The binding site on this gammaproteobacterial DUF2158 domain-containing protein mixes aromatic and aliphatic side chains with amides, charges and exposed backbone, spread across strands and loops. An antibody Fv has to cover the greasy parts while compensating any polar group it takes out of water.

Target sequence: MILDRKPIYQIGDIVKLNSGGPEMVIFKATSPAKRPFDFTGNYQCQWFAGQKLESAKFAEASLTLISRKID

Starting Fv: VH: EVQLVQSGAEVKKPGSSVKVSCKASGGNFRKLVISWVRQAPGQGLEWMGGIVPKYSVTNYAQKFQGRVTITADESTSTAYMELSSLRSEDTAVYYCARNLLNFFGEVIWGQGTLVTVSS VL: NFMLTQPHSVSESPGKTVTISCTRSSGSIGTLHVYWYQQRPGSAPTTVIYRYSRRPSGVPDRFSGSIDSSSNSASLTISGLKTEDEADYYCQSVGDNLISLVFGGGTKLTVL

Backbone model:
Amino acid sequence: MILDRKPIYQIGDIVKLNSGGPEMVIFKATSPAKRPFDFTGNYQCQWFAGQKLESAKFAEASLTLISRKID
Amino acid sequence: EVQLVQSGAEVKKPGSSVKVSCKASGGNFRKLVISWVRQAPGQGLEWMGGIVPKYSVTNYAQKFQGRVTITADESTSTAYMELSSLRSEDTAVYYCARNLLNFFGEVIWGQGTLVTVSS
Amino acid sequence: NFMLTQPHSVSESPGKTVTISCTRSSGSIGTLHVYWYQQRPGSAPTTVIYRYSRRPSGVPDRFSGSIDSSSNSASLTISGLKTEDEADYYCQSVGDNLISLVFGGGTKLTVL
Repeated sequence: MILDRKPIYQIGDIVKLNSGGPEMVIFKATSPAKRPFDFTGNYQCQWFAGQKLESAKFAEASLTLISRKID
Repeated sequence: EVQLVQSGAEVKKPGSSVKVSCKASGGNFRKLVISWVRQAPGQGLEWMGGIVPKYSVTNYAQKFQGRVTITADESTSTAYMELSSLRSEDTAVYYCARNLLNFFGEVIWGQGTLVTVSS
Repeated sequence: NFMLTQPHSVSESPGKTVTISCTRSSGSIGTLHVYWYQQRPGSAPTTVIYRYSRRPSGVPDRFSGSIDSSSNSASLTISGLKTEDEADYYCQSVGDNLISLVFGGGTKLTVL
């Protein structure tokens, strides 16, 4: 059950999986189809593998913040 | 501080190609996404494609797939857009624009390059 | 794929407030970055809003950006309207990946 969950990452943050792997960009926080501003606890992340842009969804708990730019 | 400077205007015949350059100064070229956007006379902005120079990853709008090639030269901090098989409807101002790879900053636009395609 | 729809034109008197809408056709507007550009005749576009609500240095605070989930739209609001604000305004979001862009059709703002 998700109880008023707030995201800890922002669009544009650089993250990695806790298990290692490439640096990834937070592309968007995911939401239920009927509640588009609610946070499910997952992020769509994107990263580069060779000359290919890859995309996948990861749970917040599986990520570590690498960097964040302040406006 | 950050600037994008594009090559000068060109007049082309139908069926030929044009290659527009976009030199970035200031900042870190490897951390950018370079986009190419055109604007025909009296029309809106139309995205053509983009490149991430660090990884040489490109993405093109479907309308231009097969006719456009976007490249980048890290040593000169310059991106290039080449459009082939030109038609009169390709007459437009061609802009380059840049953002940071992580969407974090404002978009900076080049001054535009007028390409006129006429017989 | 989605479209961003803007009104073709808006007008308002100096000193008043105008709002330009940018409605997303499918998927949520609130899940993507939204940018606003000002373009004066004969000039390149310049950024007035990024990340849907942030202003670049040098952009006056009478320019503001917002998101409305109920209408699935972003808005650019210009208060204290000046004749120098007369321009074309474009919204822009990202498409399916961090390289692809989607532009709204543009809005001509007339200051009467």

All structures and binding outcomes here come from computation, and none is measured. Binder residues carry H: (heavy chain) or L: (light chain), target residues have no prefix, and numbering is sequential along each chain. Each candidate is built on and compared with the template, the best design so far.

## Candidate 1: H:S56T

H:S56, in CDR-H2, only grazes Q51. The predicted outcome of H:S56T is no real change in binding. Threonine also just brushes Q51, so its extra methyl group probably has little to rest against. Elsewhere, H:F103 picks up I11. The starting Fv remains the template.

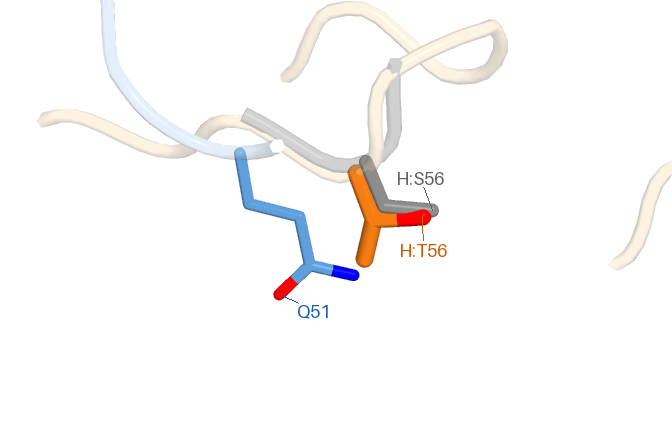
H:S56T beside Q51, with the old side chain gray, the new one orange and target residues blue, as in every close-up. The close-ups each come from a single predicted structure, whose polar contacts are dashed; the text goes by what most predictions agree on, which may be fewer bonds.

## Candidate 2: L:H33L

L:H33, in CDR-L1, rests against I11. L:H33L makes predicted binding no different, and the template keeps histidine. Leucine is a plausible partner for an isoleucine, but this candidate cannot be placed reliably on the target, so contacts offer no explanation.

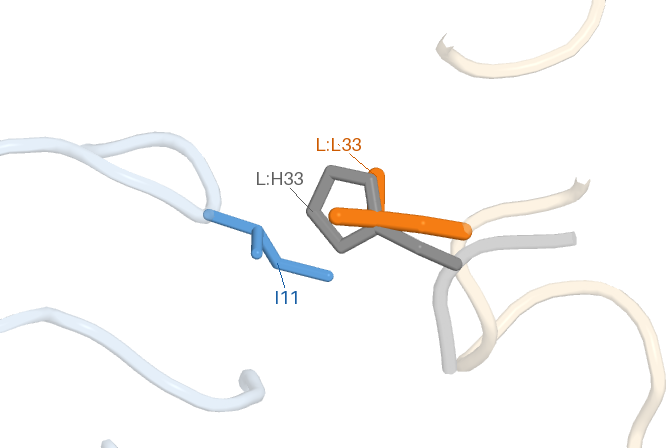
L:H33L with target residue I11.

## Candidate 3: L:R54N

L:R54, in CDR-L2, forms a salt bridge with D71. Engineered into the template, L:R54N is expected to preserve binding, and it is not carried forward. The new geometry is uncertain, but neutral asparagine cannot form a salt bridge, which suggests that this charge pair contributes little.

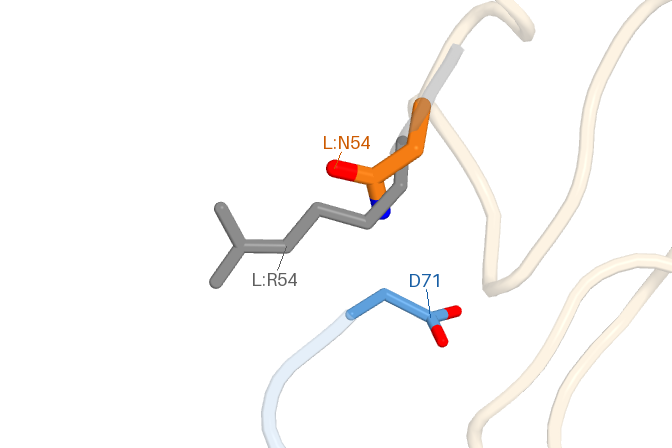
L:R54N with target residue D71.

## Candidate 4: H:S56G

H:S56G removes the side chain that skims Q51. The computed outcome is essentially unchanged binding, and serine stays. Glycine makes no lasting target contact, while H:L100 now meets K69. With threonine and glycine both tolerated, this side chain seems to matter little.

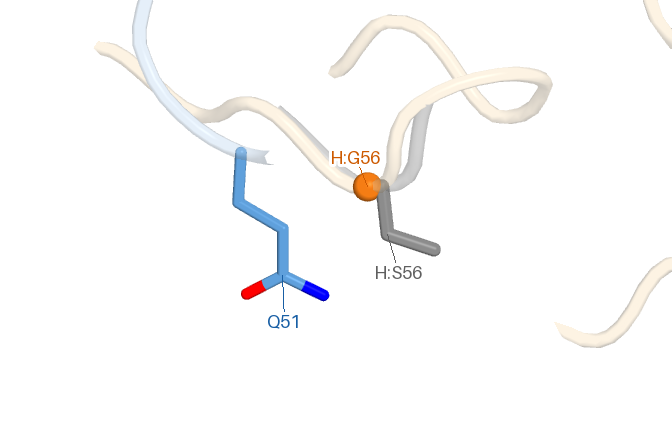
H:S56G with target residue Q51.

## Candidate 5: L:L32K/L:L98N

L:L32, in CDR-L1, touches F27. L:L98, in CDR-L3, lies among V25, F27, Q46, F48 and L53, and its backbone hydrogen-bonds to Q46. L:L32K/L:L98N makes predicted binding weaker and is dropped. No dependable arrangement emerges. Swapping two leucines for polar residues probably costs hydrophobic burial, though this candidate cannot apportion the loss.

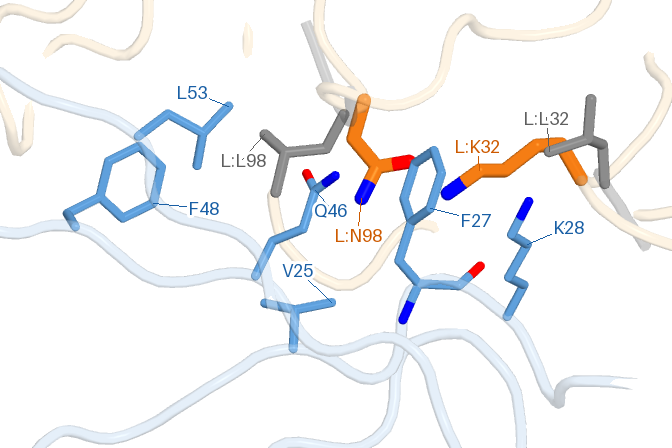
L:L32K/L:L98N laid onto the template's pose, with V25, F27, K28, Q46, F48 and L53.

## Candidate 6: H:F104Y

H:F104, in CDR-H3, leans on K69. Introduced into the template, H:F104Y leaves modelled binding about the same. Tyrosine keeps K69 and adds G12, and L:S28 reaches F37. The site apparently has room for a hydroxyl without rewarding it, and phenylalanine stays.

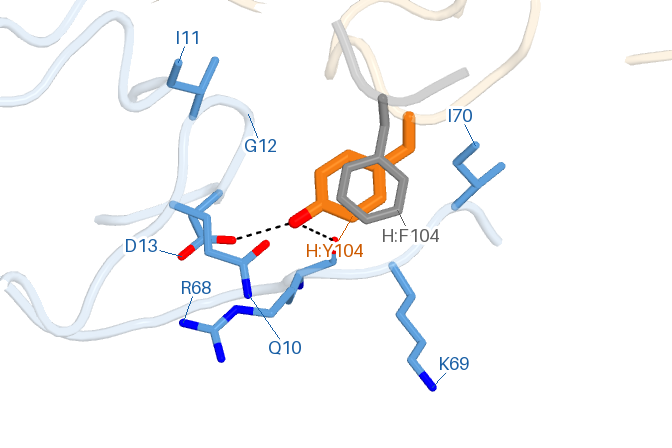
H:F104Y among target residues including I11, G12 and K69.

## Candidate 7: H:Y55I

H:Y55, in CDR-H2, sits against F48. The predicted outcome of H:Y55I is a loss in binding strength, so tyrosine is retained. Isoleucine's contacts cannot be assigned. It is hydrophobic too, but its shorter, branched shape may be a poor substitute for a flat ring beside F48.

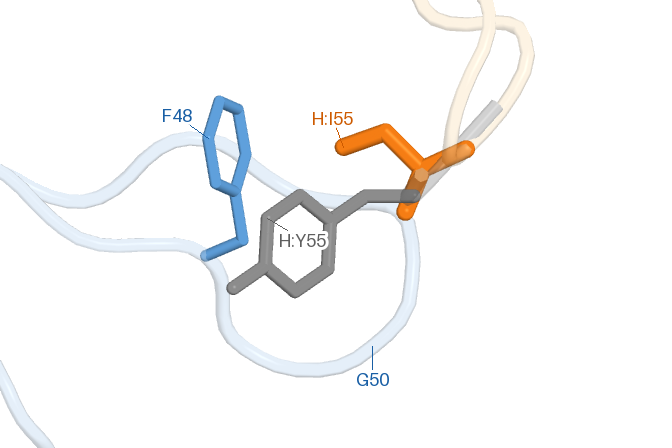
H:Y55I with target residues F48 and G50.

## Candidate 8: H:V52F/L:G30W

H:V52, in CDR-H2, also touches F48, whereas L:G30, in CDR-L1, has no consistent target contact. H:V52F/L:G30W weakens computed binding, and neither mutation is kept. The bound structure is unresolved. Both add considerable bulk, so crowding is plausible, but either or both could be responsible.

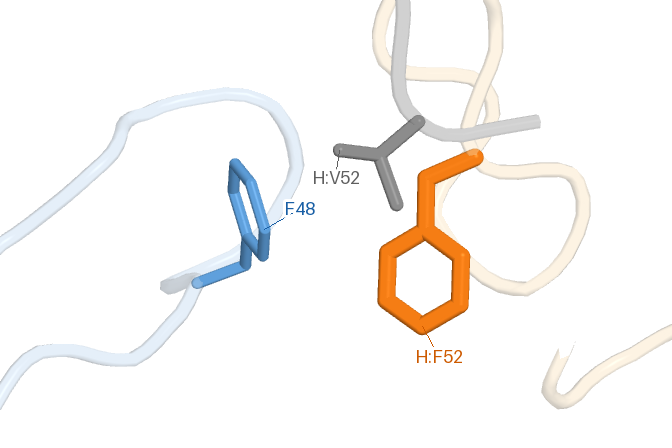
The H:V52F mutation with target residue F48.

## Candidate 9: H:V57F/H:F104Q

H:V57, in CDR-H2, contacts F48 and Q51, and H:F104 contacts K69. Built into the template, H:V57F/H:F104Q is predicted to preserve binding, and the pair is not adopted.

H:F57 touches F48 and L53, while H:Q104 meets G12 and hydrogen-bonds to the I11 backbone. Meanwhile H:L101 loses F48, H:F103 loses F27 and L:L98 loses V25. The new interactions may simply offset the lost packing.

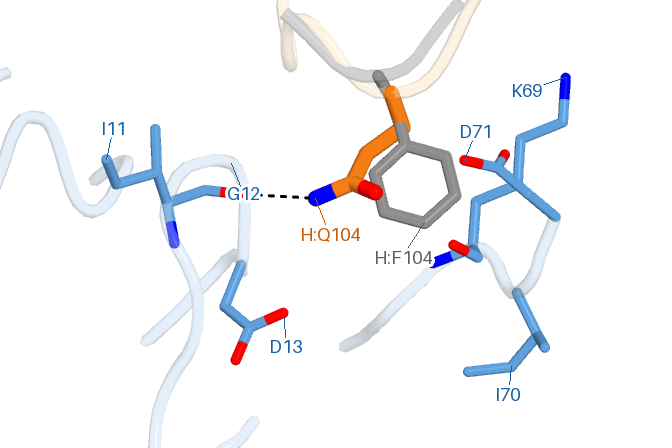
The H:F104Q mutation among target residues including I11, G12 and K69.

## Candidate 10: H:V57T/H:F103E

H:V57 lies against F48 and Q51, and H:F103, in CDR-H3, against F27. The predicted outcome of H:V57T/H:F103E is a large gain in binding, and this candidate becomes the template.

Threonine, close to valine in shape, keeps both contacts and adds a hydrogen bond to the Q51 backbone. H:E103 settles against K69, where a negative charge should be welcome, although no salt bridge is modelled here. H:F104 shifts from K69 to I11, H:S56 closes on Q51, and H:N102 reaches V25. Better polar matching and repacking of CDR-H3 may both contribute, but neither mutation is tested alone.

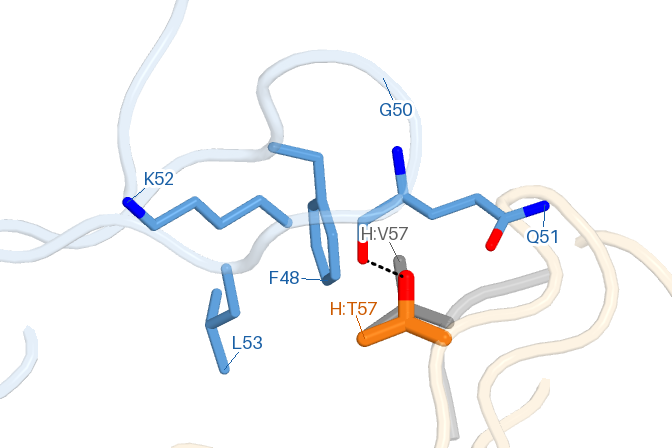
The H:V57T mutation among target residues including F48, Q51 and L53.

## Candidate 11: H:Y55W

H:Y55W enlarges the aromatic side chain that rests on F48. It makes predicted binding much weaker and is discarded. No trustworthy placement is available. Together with the isoleucine result, this suggests that neither hydrophobicity nor aromaticity is enough, and that tyrosine's shape or hydroxyl matters.

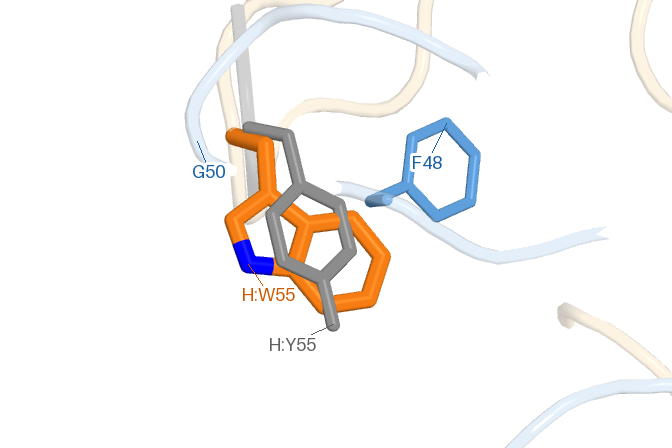
H:Y55W with target residues F48 and G50.

## Candidate 12: L:H33L

L:H33 still touches I11 in a template that now carries H:V57T/H:F103E. Engineered into this background, L:H33L tightens predicted binding and is carried forward.

Leucine spans I11 and F27, a nonpolar pair that probably suits it better than histidine. L:R51 trades its D71 salt bridge for a hydrogen bond to the I11 backbone, L:I67 gains F37, and L:L32 leaves F27 and K28. The same mutation is neutral in candidate 2, so its benefit appears to depend on the heavy-chain changes.

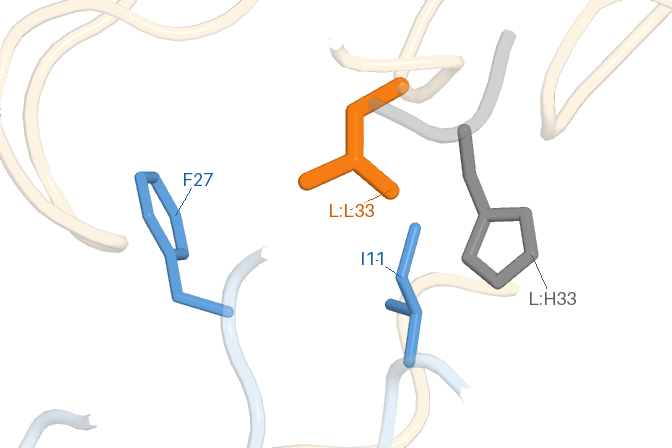
L:H33L with target residues I11 and F27.

## Candidate 13: L:V94Y

L:V94, in CDR-L3, contacts F27. The computed outcome of L:V94Y is a gain in binding, and the mutation joins the template. Tyrosine has the same partner, but its ring probably covers F27 more fully than valine can. L:L32 also regains F27 and K28, and L:R51 touches I70, so some of the benefit may be indirect.

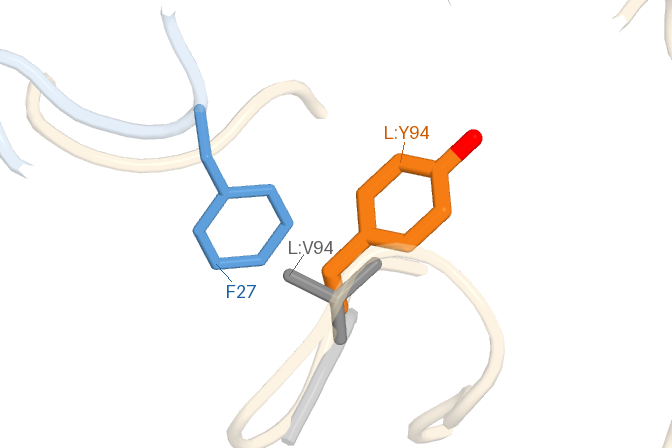
L:V94Y with target residue F27.

## Candidate 14: L:L98I

L:L98 now sits against F27 and L53, with its backbone bonded to Q46. L:L98I makes modelled binding weaker, so leucine stays.

Isoleucine keeps those interactions and adds F48, and L:R54 pairs with D71. However, H:F104 loses F27 and L:R51 loses I70. The contacts do not clearly explain the result, though branching closer to the backbone may disturb the surrounding fit.

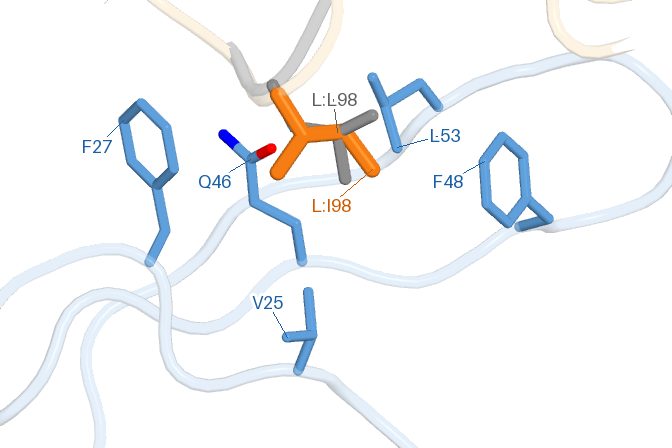
L:L98I with target residues V25, F27, Q46, F48 and L53.

## Candidate 15: H:Y55Q/L:R51M

H:Y55 contacts F48, while L:R51, in CDR-L2, touches I70 and hydrogen-bonds to the I11 backbone. Placed in the template, H:Y55Q/L:R51M is predicted to loosen binding greatly and is rejected. The complex is too uncertain to yield contacts. Losing tyrosine could suffice, given the other replacements there, but methionine also lacks arginine's side-chain hydrogen-bond donors, and the effects cannot be separated.

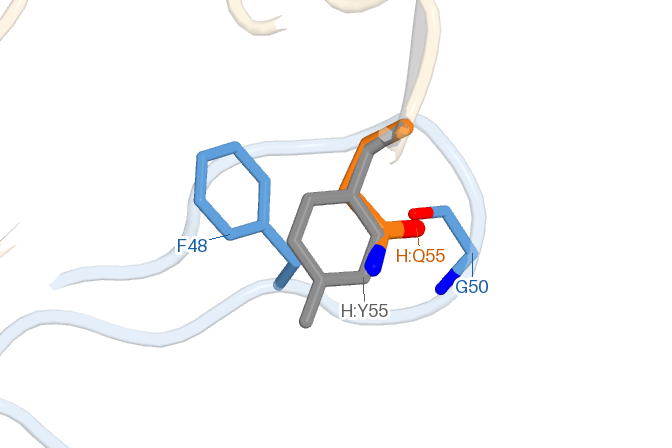
The H:Y55Q mutation with target residues F48 and G50.

## Candidate 16: H:T57S

H:T57 touches F48 and Q51 and hydrogen-bonds to the Q51 backbone. The expected outcome of H:T57S is no real change in binding, and threonine stays. Serine keeps all these interactions, suggesting that the methyl group is dispensable when the hydroxyl remains. Salt bridges appear from H:E103 to K69 and from L:R54 to D71, while L:R51 loses I70.

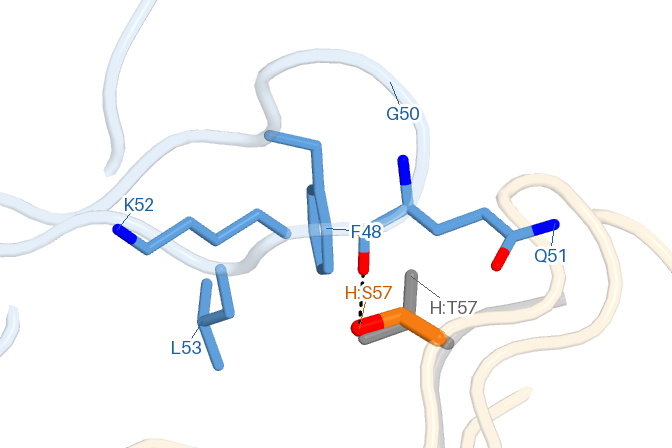
H:T57S among target residues including F48, Q51 and L53.

## Candidate 17: L:L98N

L:L98N, this time alone, replaces the leucine that contacts F27 and L53 and bonds through its backbone to Q46. It makes predicted binding far weaker, and the template stands. Asparagine cannot be positioned with confidence. It resembles leucine in size and branching, so the likely problem is a polar amide facing nonpolar side chains.

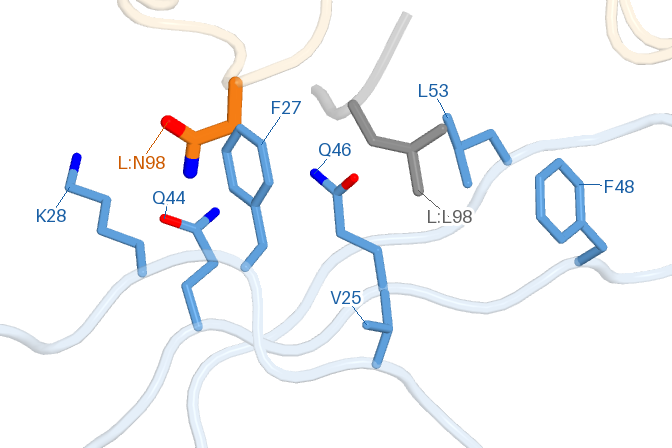
L:L98N laid onto the template's pose, among target residues including F27, Q46, F48 and L53.

## What the predictions favor

The best design overall is candidate 13, carrying H:V57T/H:F103E/L:H33L/L:V94Y. Its predicted binding is far stronger than the starting Fv's, and its interface is modelled with moderate confidence.

Final Fv: VH: EVQLVQSGAEVKKPGSSVKVSCKASGGNFRKLVISWVRQAPGQGLEWMGGIVPKYSTTNYAQKFQGRVTITADESTSTAYMELSSLRSEDTAVYYCARNLLNEFGEVIWGQGTLVTVSS VL: NFMLTQPHSVSESPGKTVTISCTRSSGSIGTLLVYWYQQRPGSAPTTVIYRYSRRPSGVPDRFSGSIDSSSNSASLTISGLKTEDEADYYCQSYGDNLISLVFGGGTKLTVL

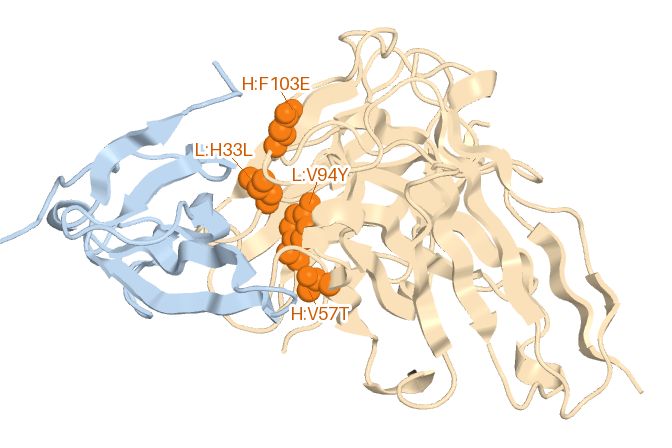
The whole final complex, with the target pale blue, the binder pale orange and side chains that differ from the start as orange spheres.

The predictions favor closely fitted nonpolar packing around F27 and F48. On the F27 side, that means tyrosine at L:94 and leucine at L:98, which also covers L53. Leucine at L:33 helps beside I11 once H:V57T/H:F103E is present. On the F48 side, tyrosine at H:55 is preferred to every replacement tried, with H:V52 and H:L101 sharing the ring.

Around this core, the models favor a small hydroxyl-bearing residue at H:57 for the Q51 backbone together with glutamate at H:103 near K69. The best design also has hydrogen bonds from L:R51 to the I11 backbone and from the CDR-L3 backbone to Q46. In the starting background, H:56, H:104 and L:54 tolerate the changes tried.

The predictions argue against replacing H:Y55, putting a polar or beta-branched residue at L:98, or adding bulk at H:52 and L:30 together. Extra contacts, even salt bridges, do not by themselves mean tighter predicted binding.